Researcher: The target is a nuclear transport factor 2 family protein from Actinoplanes.

Target sequence: MTGAYPEILSRYFSSVERCDLDDLATCFGDDATLTDDGRTYHGREQIVAWRRKAGKAYEFIVEVLDWQQAEDGSYVVATNVASTVSGEPVGLMFRFTVRDQLISSLQIAP

Starting nanobody, numbered sequentially along the chain: DVQLVESGGGLVQPGGSLRLSCAASESISSSTKMAWYRQGPGEQRELVAVITSGDITKYADSVKGRFTISRDNAKNMVYLLMSNLRPEDTAVYYCNRLWRKPWGQGTQVTVSS

Here is the predicted structure of the unmutated complex.
């Protein structure tokens, strides 16, 4: 981790690990979007519902491997994610856009 | 890179306890996730325990309630307290940053009557 990694991104990942849905919701702007597996969720309520439906969210482990800021200003974060300690990690890329120190969009893809 | 040296293994009877230690060659940030793994005879290495930022701990089902991971960032140490040991816990135990390589030599734990 180097440079000007926005604190809101750290807060997002921490909220996932702590299973803190209220804190998760406040990481996003009111009109934020989240895209996962081709589906897009609009606003805090849909994003929280998406997270809740992940089932065993408290079992997820997310390790940030590297990050960079793309030319369009978005933040691209490479991660490994596992659903349990015993699960095989899967590499996921998180693309964040940040506005007014809140997440305005998040795209999650392999 | 940071070198990690495991110690504290040994021969113990079923039901016994051991504390493994992992010494890091340099300071490790409290935000770095650390883990213990084990590899039994003829088996693949498996993740056993993780300590995350904020010292939240997570465990494989096979060791929940018996093993405790902890760390002392001031001493660059990570620990695994193993209680109520069973023969199937016999393995070489490794400490590392979560999902990172390379592996150290590990420390052998043998649970046998």

Modeller: Every structure and outcome here is a computed prediction, with no laboratory measurement behind it.

Researcher: What does S53K+Y59W do in the binder's CDR2?

Modeller: It ranks far worse than the start, with no reliable binding pose. Ser53 had no lasting target contact and Tyr59 only grazed the target's Val85, so the old contacts don't explain this.

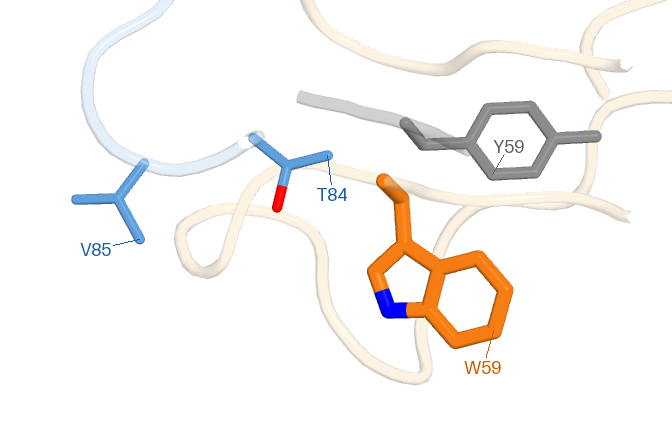
Y59W near target Thr84 and Val85, with the old side chain gray, the new one orange and target residues blue. These views use one predicted model apiece and draw its polar contacts as dashes; the description keeps to bonds found in a majority of the models.

Researcher: And I56F in CDR2 with L98K in CDR3?

Modeller: The calculation strongly disfavors I56F+L98K and cannot place it confidently. The binder's Ile56 rested against target Arg18, while its Leu98 brushed Ile61 and Glu63. Added bulk or added charge could be responsible.

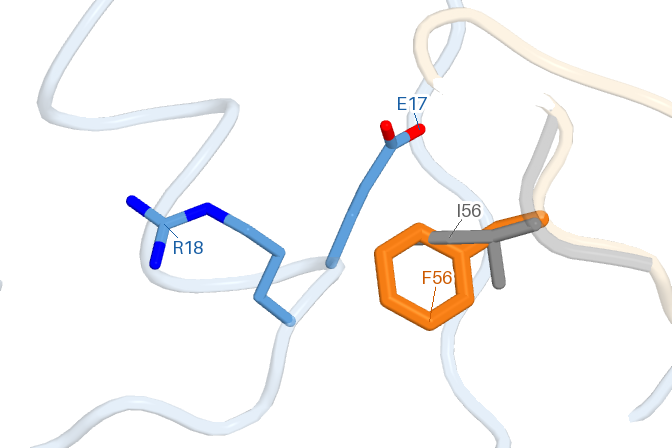
I56F near target Glu17 and Arg18, with the variant superimposed on the earlier pose.

Researcher: What about K33V+Y59I, which brings in CDR1?

Modeller: Predicted affinity decreases sharply, and the pose is uncertain. The binder's Lys33 formed salt bridges with target Glu17 and Glu63 and hydrogen-bonded to the Val62 backbone. Valine's side chain can do neither, a plausible cause, though Tyr59 changes too.

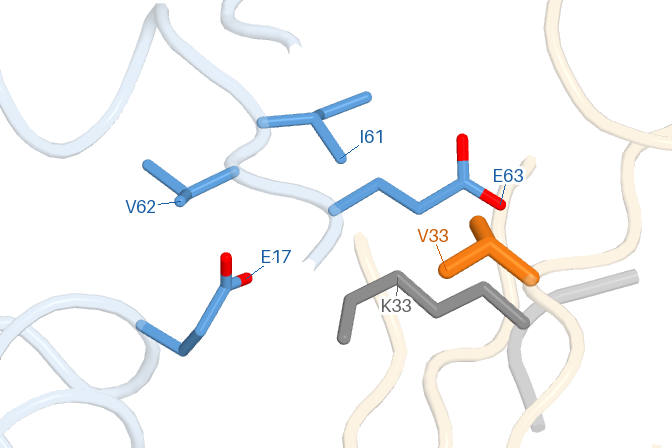
K33V beside target Glu17, Ile61, Val62 and Glu63.

Researcher: How does T52K+Y59W fare in CDR2?

Modeller: It ranks far worse, without a settled pose. The binder's Thr52 lightly touched target Glu17, so lysine might seem complementary, but it could crowd the Lys33 already there. Y59W may also contribute.

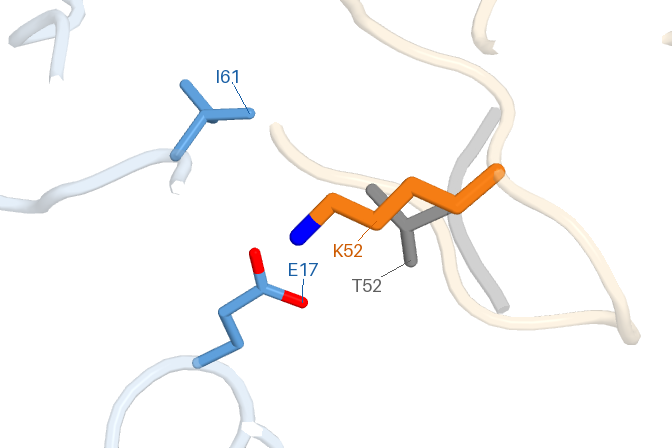
T52K near target Glu17 and Ile61.

Researcher: And K58H+W99Y, spanning CDR2 and CDR3?

Modeller: It is heavily disfavored, with no dependable pose. The binder's Lys58 hydrogen-bonded to the target's Phe60 backbone, and its Trp99 covered Ile61, Glu63, Asn80, Ala82 and Pro89. Histidine has less reach and tyrosine less surface, so either might matter. The start remains the working design.

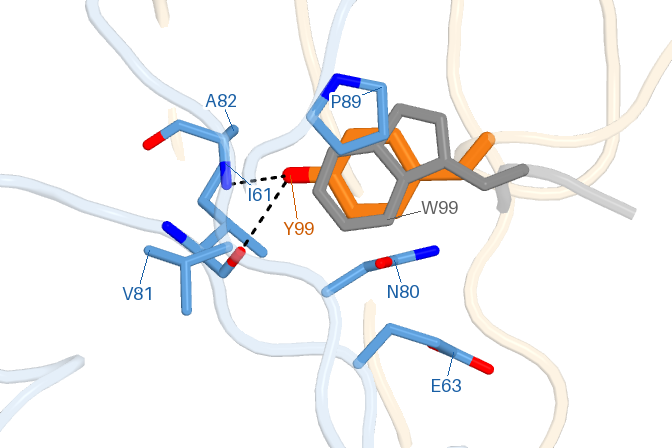
W99Y among target Ile61, Glu63, Asn80, Ala82 and Pro89.

Researcher: What happens with W99K+R100Y in CDR3?

Modeller: It ranks far better and becomes the working design. Lys99 gives up tryptophan's broad patch to lie against target Leu65, while Tyr100 loses arginine's salt bridge to Glu63 and finds no lasting partner.

The pose shifts, however. The binder's framework Leu47 leaves Val85, its Tyr37 meets Gly87, Glu88 and Pro89, and its Leu98 settles onto much of tryptophan's former patch. The gain probably comes from this new seating, though neither replacement can be credited alone.

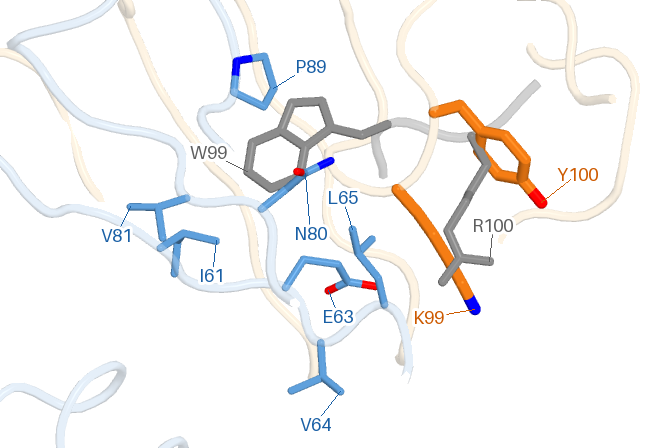
W99K+R100Y near target Ile61, Glu63, Leu65, Asn80 and Pro89.

Researcher: From there, what about I56L+L98F?

Modeller: Predicted affinity decreases steeply, and no clear pose emerges. The binder's Ile56 touched target Arg18. Its Leu98 nestled against Ile61, Glu63 and Ala82, with a backbone hydrogen bond to Asn80. Both replacements stay hydrophobic, suggesting that shape matters at one or both sites.

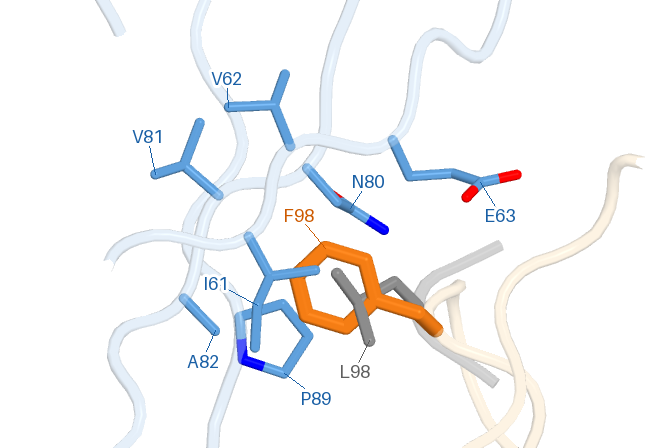
L98F among target Ile61, Glu63, Asn80 and Ala82.

Researcher: And the smaller side chains of I56V+K58S?

Modeller: That variant ranks far worse and lacks a trustworthy pose. The binder's Lys58 hydrogen-bonded to the backbones of target Glu17 and Phe60, a span serine is unlikely to cover. Valine may also offer Arg18 less surface than isoleucine did.

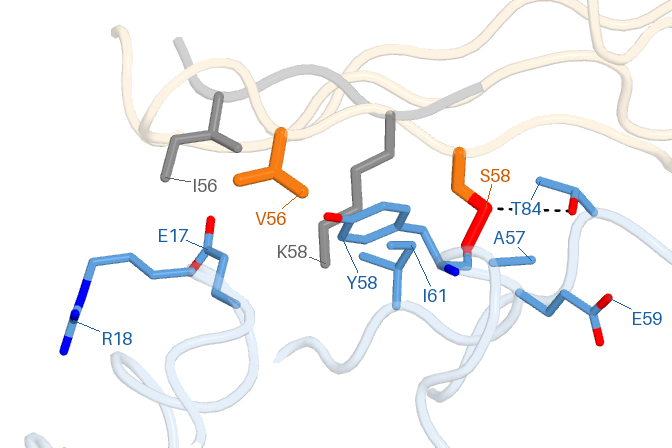
I56V+K58S near target Glu17, Arg18, Glu59 and Ile61.

Researcher: What does K33M+N96D do across CDR1 and CDR3?

Modeller: The calculation strongly disfavors it, leaving the pose unresolved. Methionine approximates Lys33's length but cannot keep its salt bridge to target Glu17 or its hydrogen bond to Val62. The binder's Asn96 only skimmed Pro89, and aspartate adds negative charge near an already acidic surface.

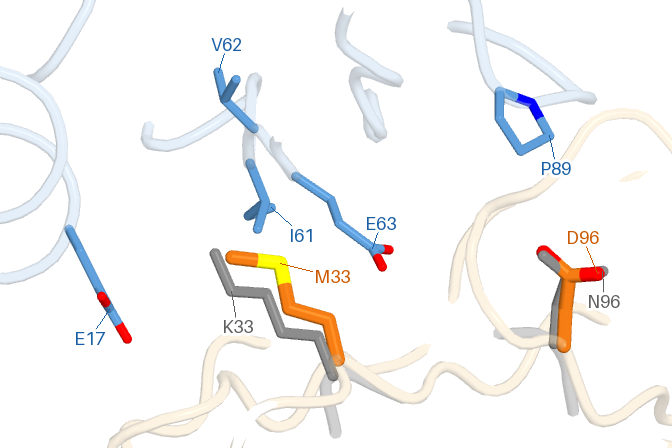
K33M+N96D near target Glu17, Val62, Glu63 and Pro89.

Researcher: And S53G+N96R?

Modeller: It ranks better and is carried forward as the working design. Gly53, like serine, makes no lasting target contact, while Arg96 lies against target Pro89, which asparagine hardly reached. The binder's Lys99 gains contact with Glu63, and its Trp103 leaves Pro89. Arginine's reach may help, but so might glycine's flexibility.

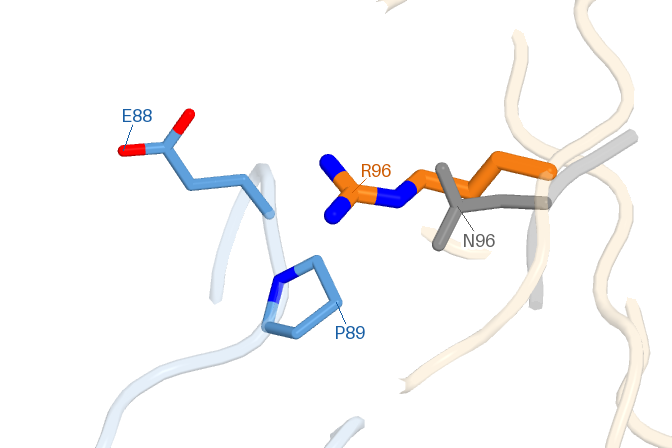
N96R beside target Glu88 and Pro89.

Researcher: How about I56Q+Y59R in CDR2?

Modeller: Predicted affinity decreases greatly, with no convincing pose. The binder's Ile56 leaned on target Glu17 and Arg18, and polar glutamine may fit their hydrocarbon stems less well. Its Tyr59 only brushed Glu59 and Thr84, which says little about arginine's role.

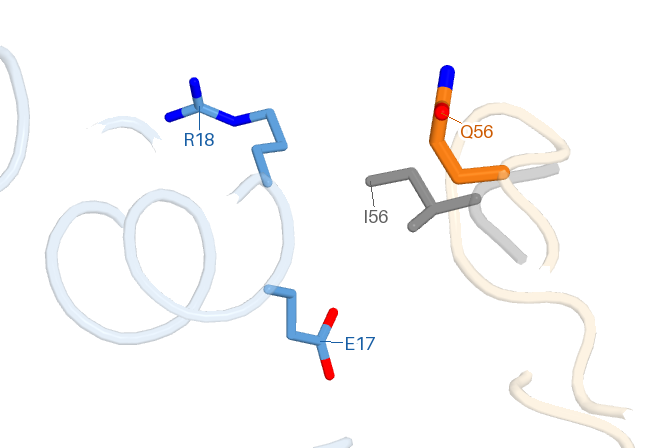
I56Q beside target Glu17 and Arg18.

Researcher: What follows from R96N+L98M?

Modeller: It ranks far worse, despite similar contacts. Met98 keeps leucine's target partners, and the binder's Lys33 even gains a salt bridge to Glu63. Asn96 returns to grazing Pro89, which fits a benefit from arginine, but methionine's greater flexibility could also be costly.

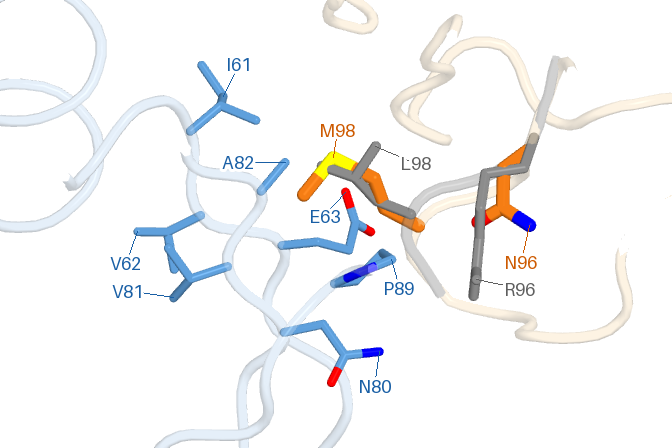
R96N+L98M near target Ile61, Glu63, Asn80, Ala82 and Pro89.

Researcher: And moving a lysine, with K33G+T52K?

Modeller: It is strongly disfavored. Thr52 simply touched target Glu17, whereas Lys52 takes over Lys33's salt bridge to it, along with the Ile61 contact and Val62 hydrogen bond. Gly33 bonds to Glu63 through its backbone. However, the binder's Ile56 loses Arg18 and its Lys58 loses the Phe60 bond, so supplying the charge from here may disturb CDR2.

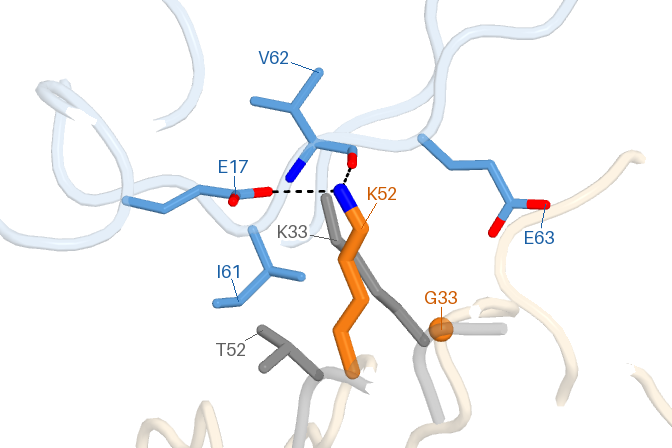
K33G+T52K near target Glu17, Ile61, Val62 and Glu63.

Researcher: What about K33I+Y59R?

Modeller: This variant ranks far worse and cannot be positioned reliably. Isoleucine lacks the charged tip that Lys33 offered target Glu17 and the Val62 backbone. Arg59 replaces a tyrosine with only marginal contacts, and its share of the loss is unknown.

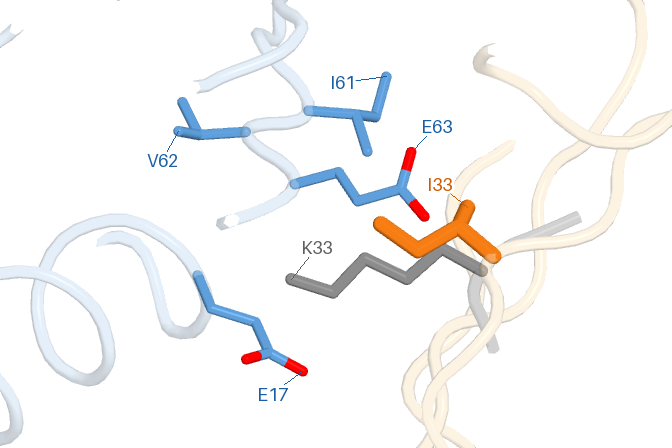
K33I beside target Glu17, Ile61, Val62 and Glu63.

Researcher: And T52N+I56Y in CDR2?

Modeller: Predicted affinity decreases substantially. Asn52 loses threonine's contact with target Glu17, and Tyr56 keeps Glu17 but loses Arg18. Although the binder's Lys33 gains a salt bridge to Glu63, its Tyr37 leaves Glu88 and its Leu47 leaves Ala82 and Ser83. Changes in this loop appear to unsettle the framework's fit.

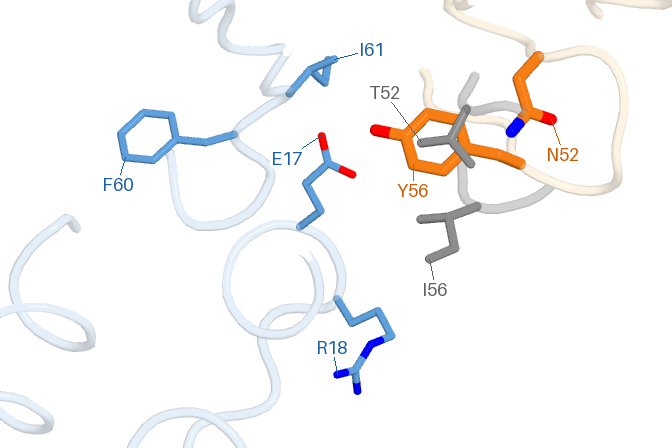
T52N+I56Y near target Glu17, Arg18, Phe60 and Ile61.

Researcher: How does K33Y+K99Y do?

Modeller: The calculation heavily disfavors it and finds no firm pose. The binder's Lys33 paired with target Glu17, and its Lys99 lay along Glu63 and Leu65. Tyrosines remove positive charge and add rigid bulk beside these glutamates, and either could hurt.

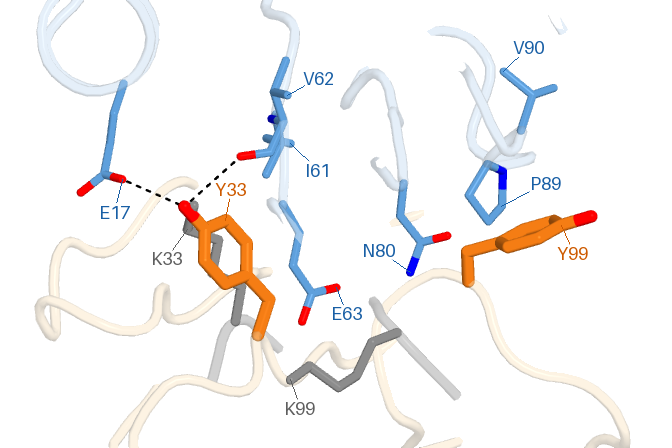
K33Y+K99Y near target Glu17, Ile61, Glu63, Asn80 and Pro89.

Researcher: And K33N+R96W?

Modeller: It ranks far worse. Asn33 hydrogen-bonds to target Glu63 but loses lysine's links to Glu17, Ile61 and Val62. Trp96 still touches Pro89, as arginine did. The binder's Thr52 gains a hydrogen bond to Glu17, while its Lys58 leaves Ile61. Neutral hydrogen bonds seem a poor substitute for Lys33's charge, though tryptophan may share the blame.

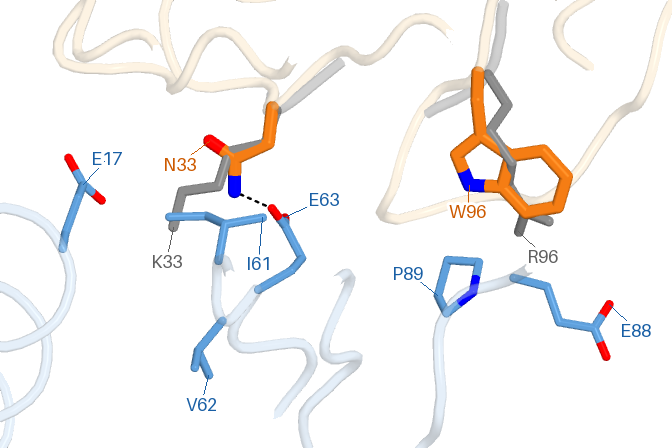
K33N+R96W near target Glu17, Val62, Glu63, Glu88 and Pro89.

Researcher: Which design ranks best overall?

Modeller: The one carrying S53G+N96R+W99K+R100Y. It ranks far better than the start, with moderate confidence in its predicted interface.

Final sequence: DVQLVESGGGLVQPGGSLRLSCAASESISSSTKMAWYRQGPGEQRELVAVITGGDITKYADSVKGRFTISRDNAKNMVYLLMSNLRPEDTAVYYCRRLKYKPWGQGTQVTVSS

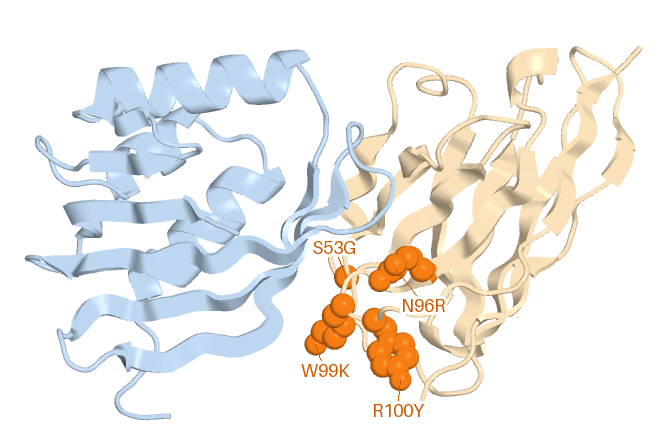
The whole final complex, with the target pale blue, the binder pale orange and side chains that differ from the start as orange spheres.

Researcher: What does this target want from a binder?

Modeller: The predictions favor long, positive side chains facing its glutamates and exposed backbone: binder Lys33 at Glu17 and Val62, Lys58 at the Glu17 and Phe60 backbones, and Lys99 along Glu63 and Leu65. Framework Arg45 and Lys64 add salt bridges to Glu88 and Glu59, though neither was varied.

They also favor modestly sized side chains that fit closely: binder Leu98 against Ile61, Glu63 and Ala82, and Thr52 and Ile56 at the helix bearing Glu17 and Arg18. The binder's Tyr37 and Arg96 meet the target's Pro89 loop, while its Leu47 covers Ala82 to Thr84.

They disfavor variants that remove Lys33's charge, shorten Lys58, or replace Thr52, Ile56, Tyr59 or Leu98, even where the substitute is chemically similar. Because every replacement came paired with another, these preferences for individual positions remain inferences.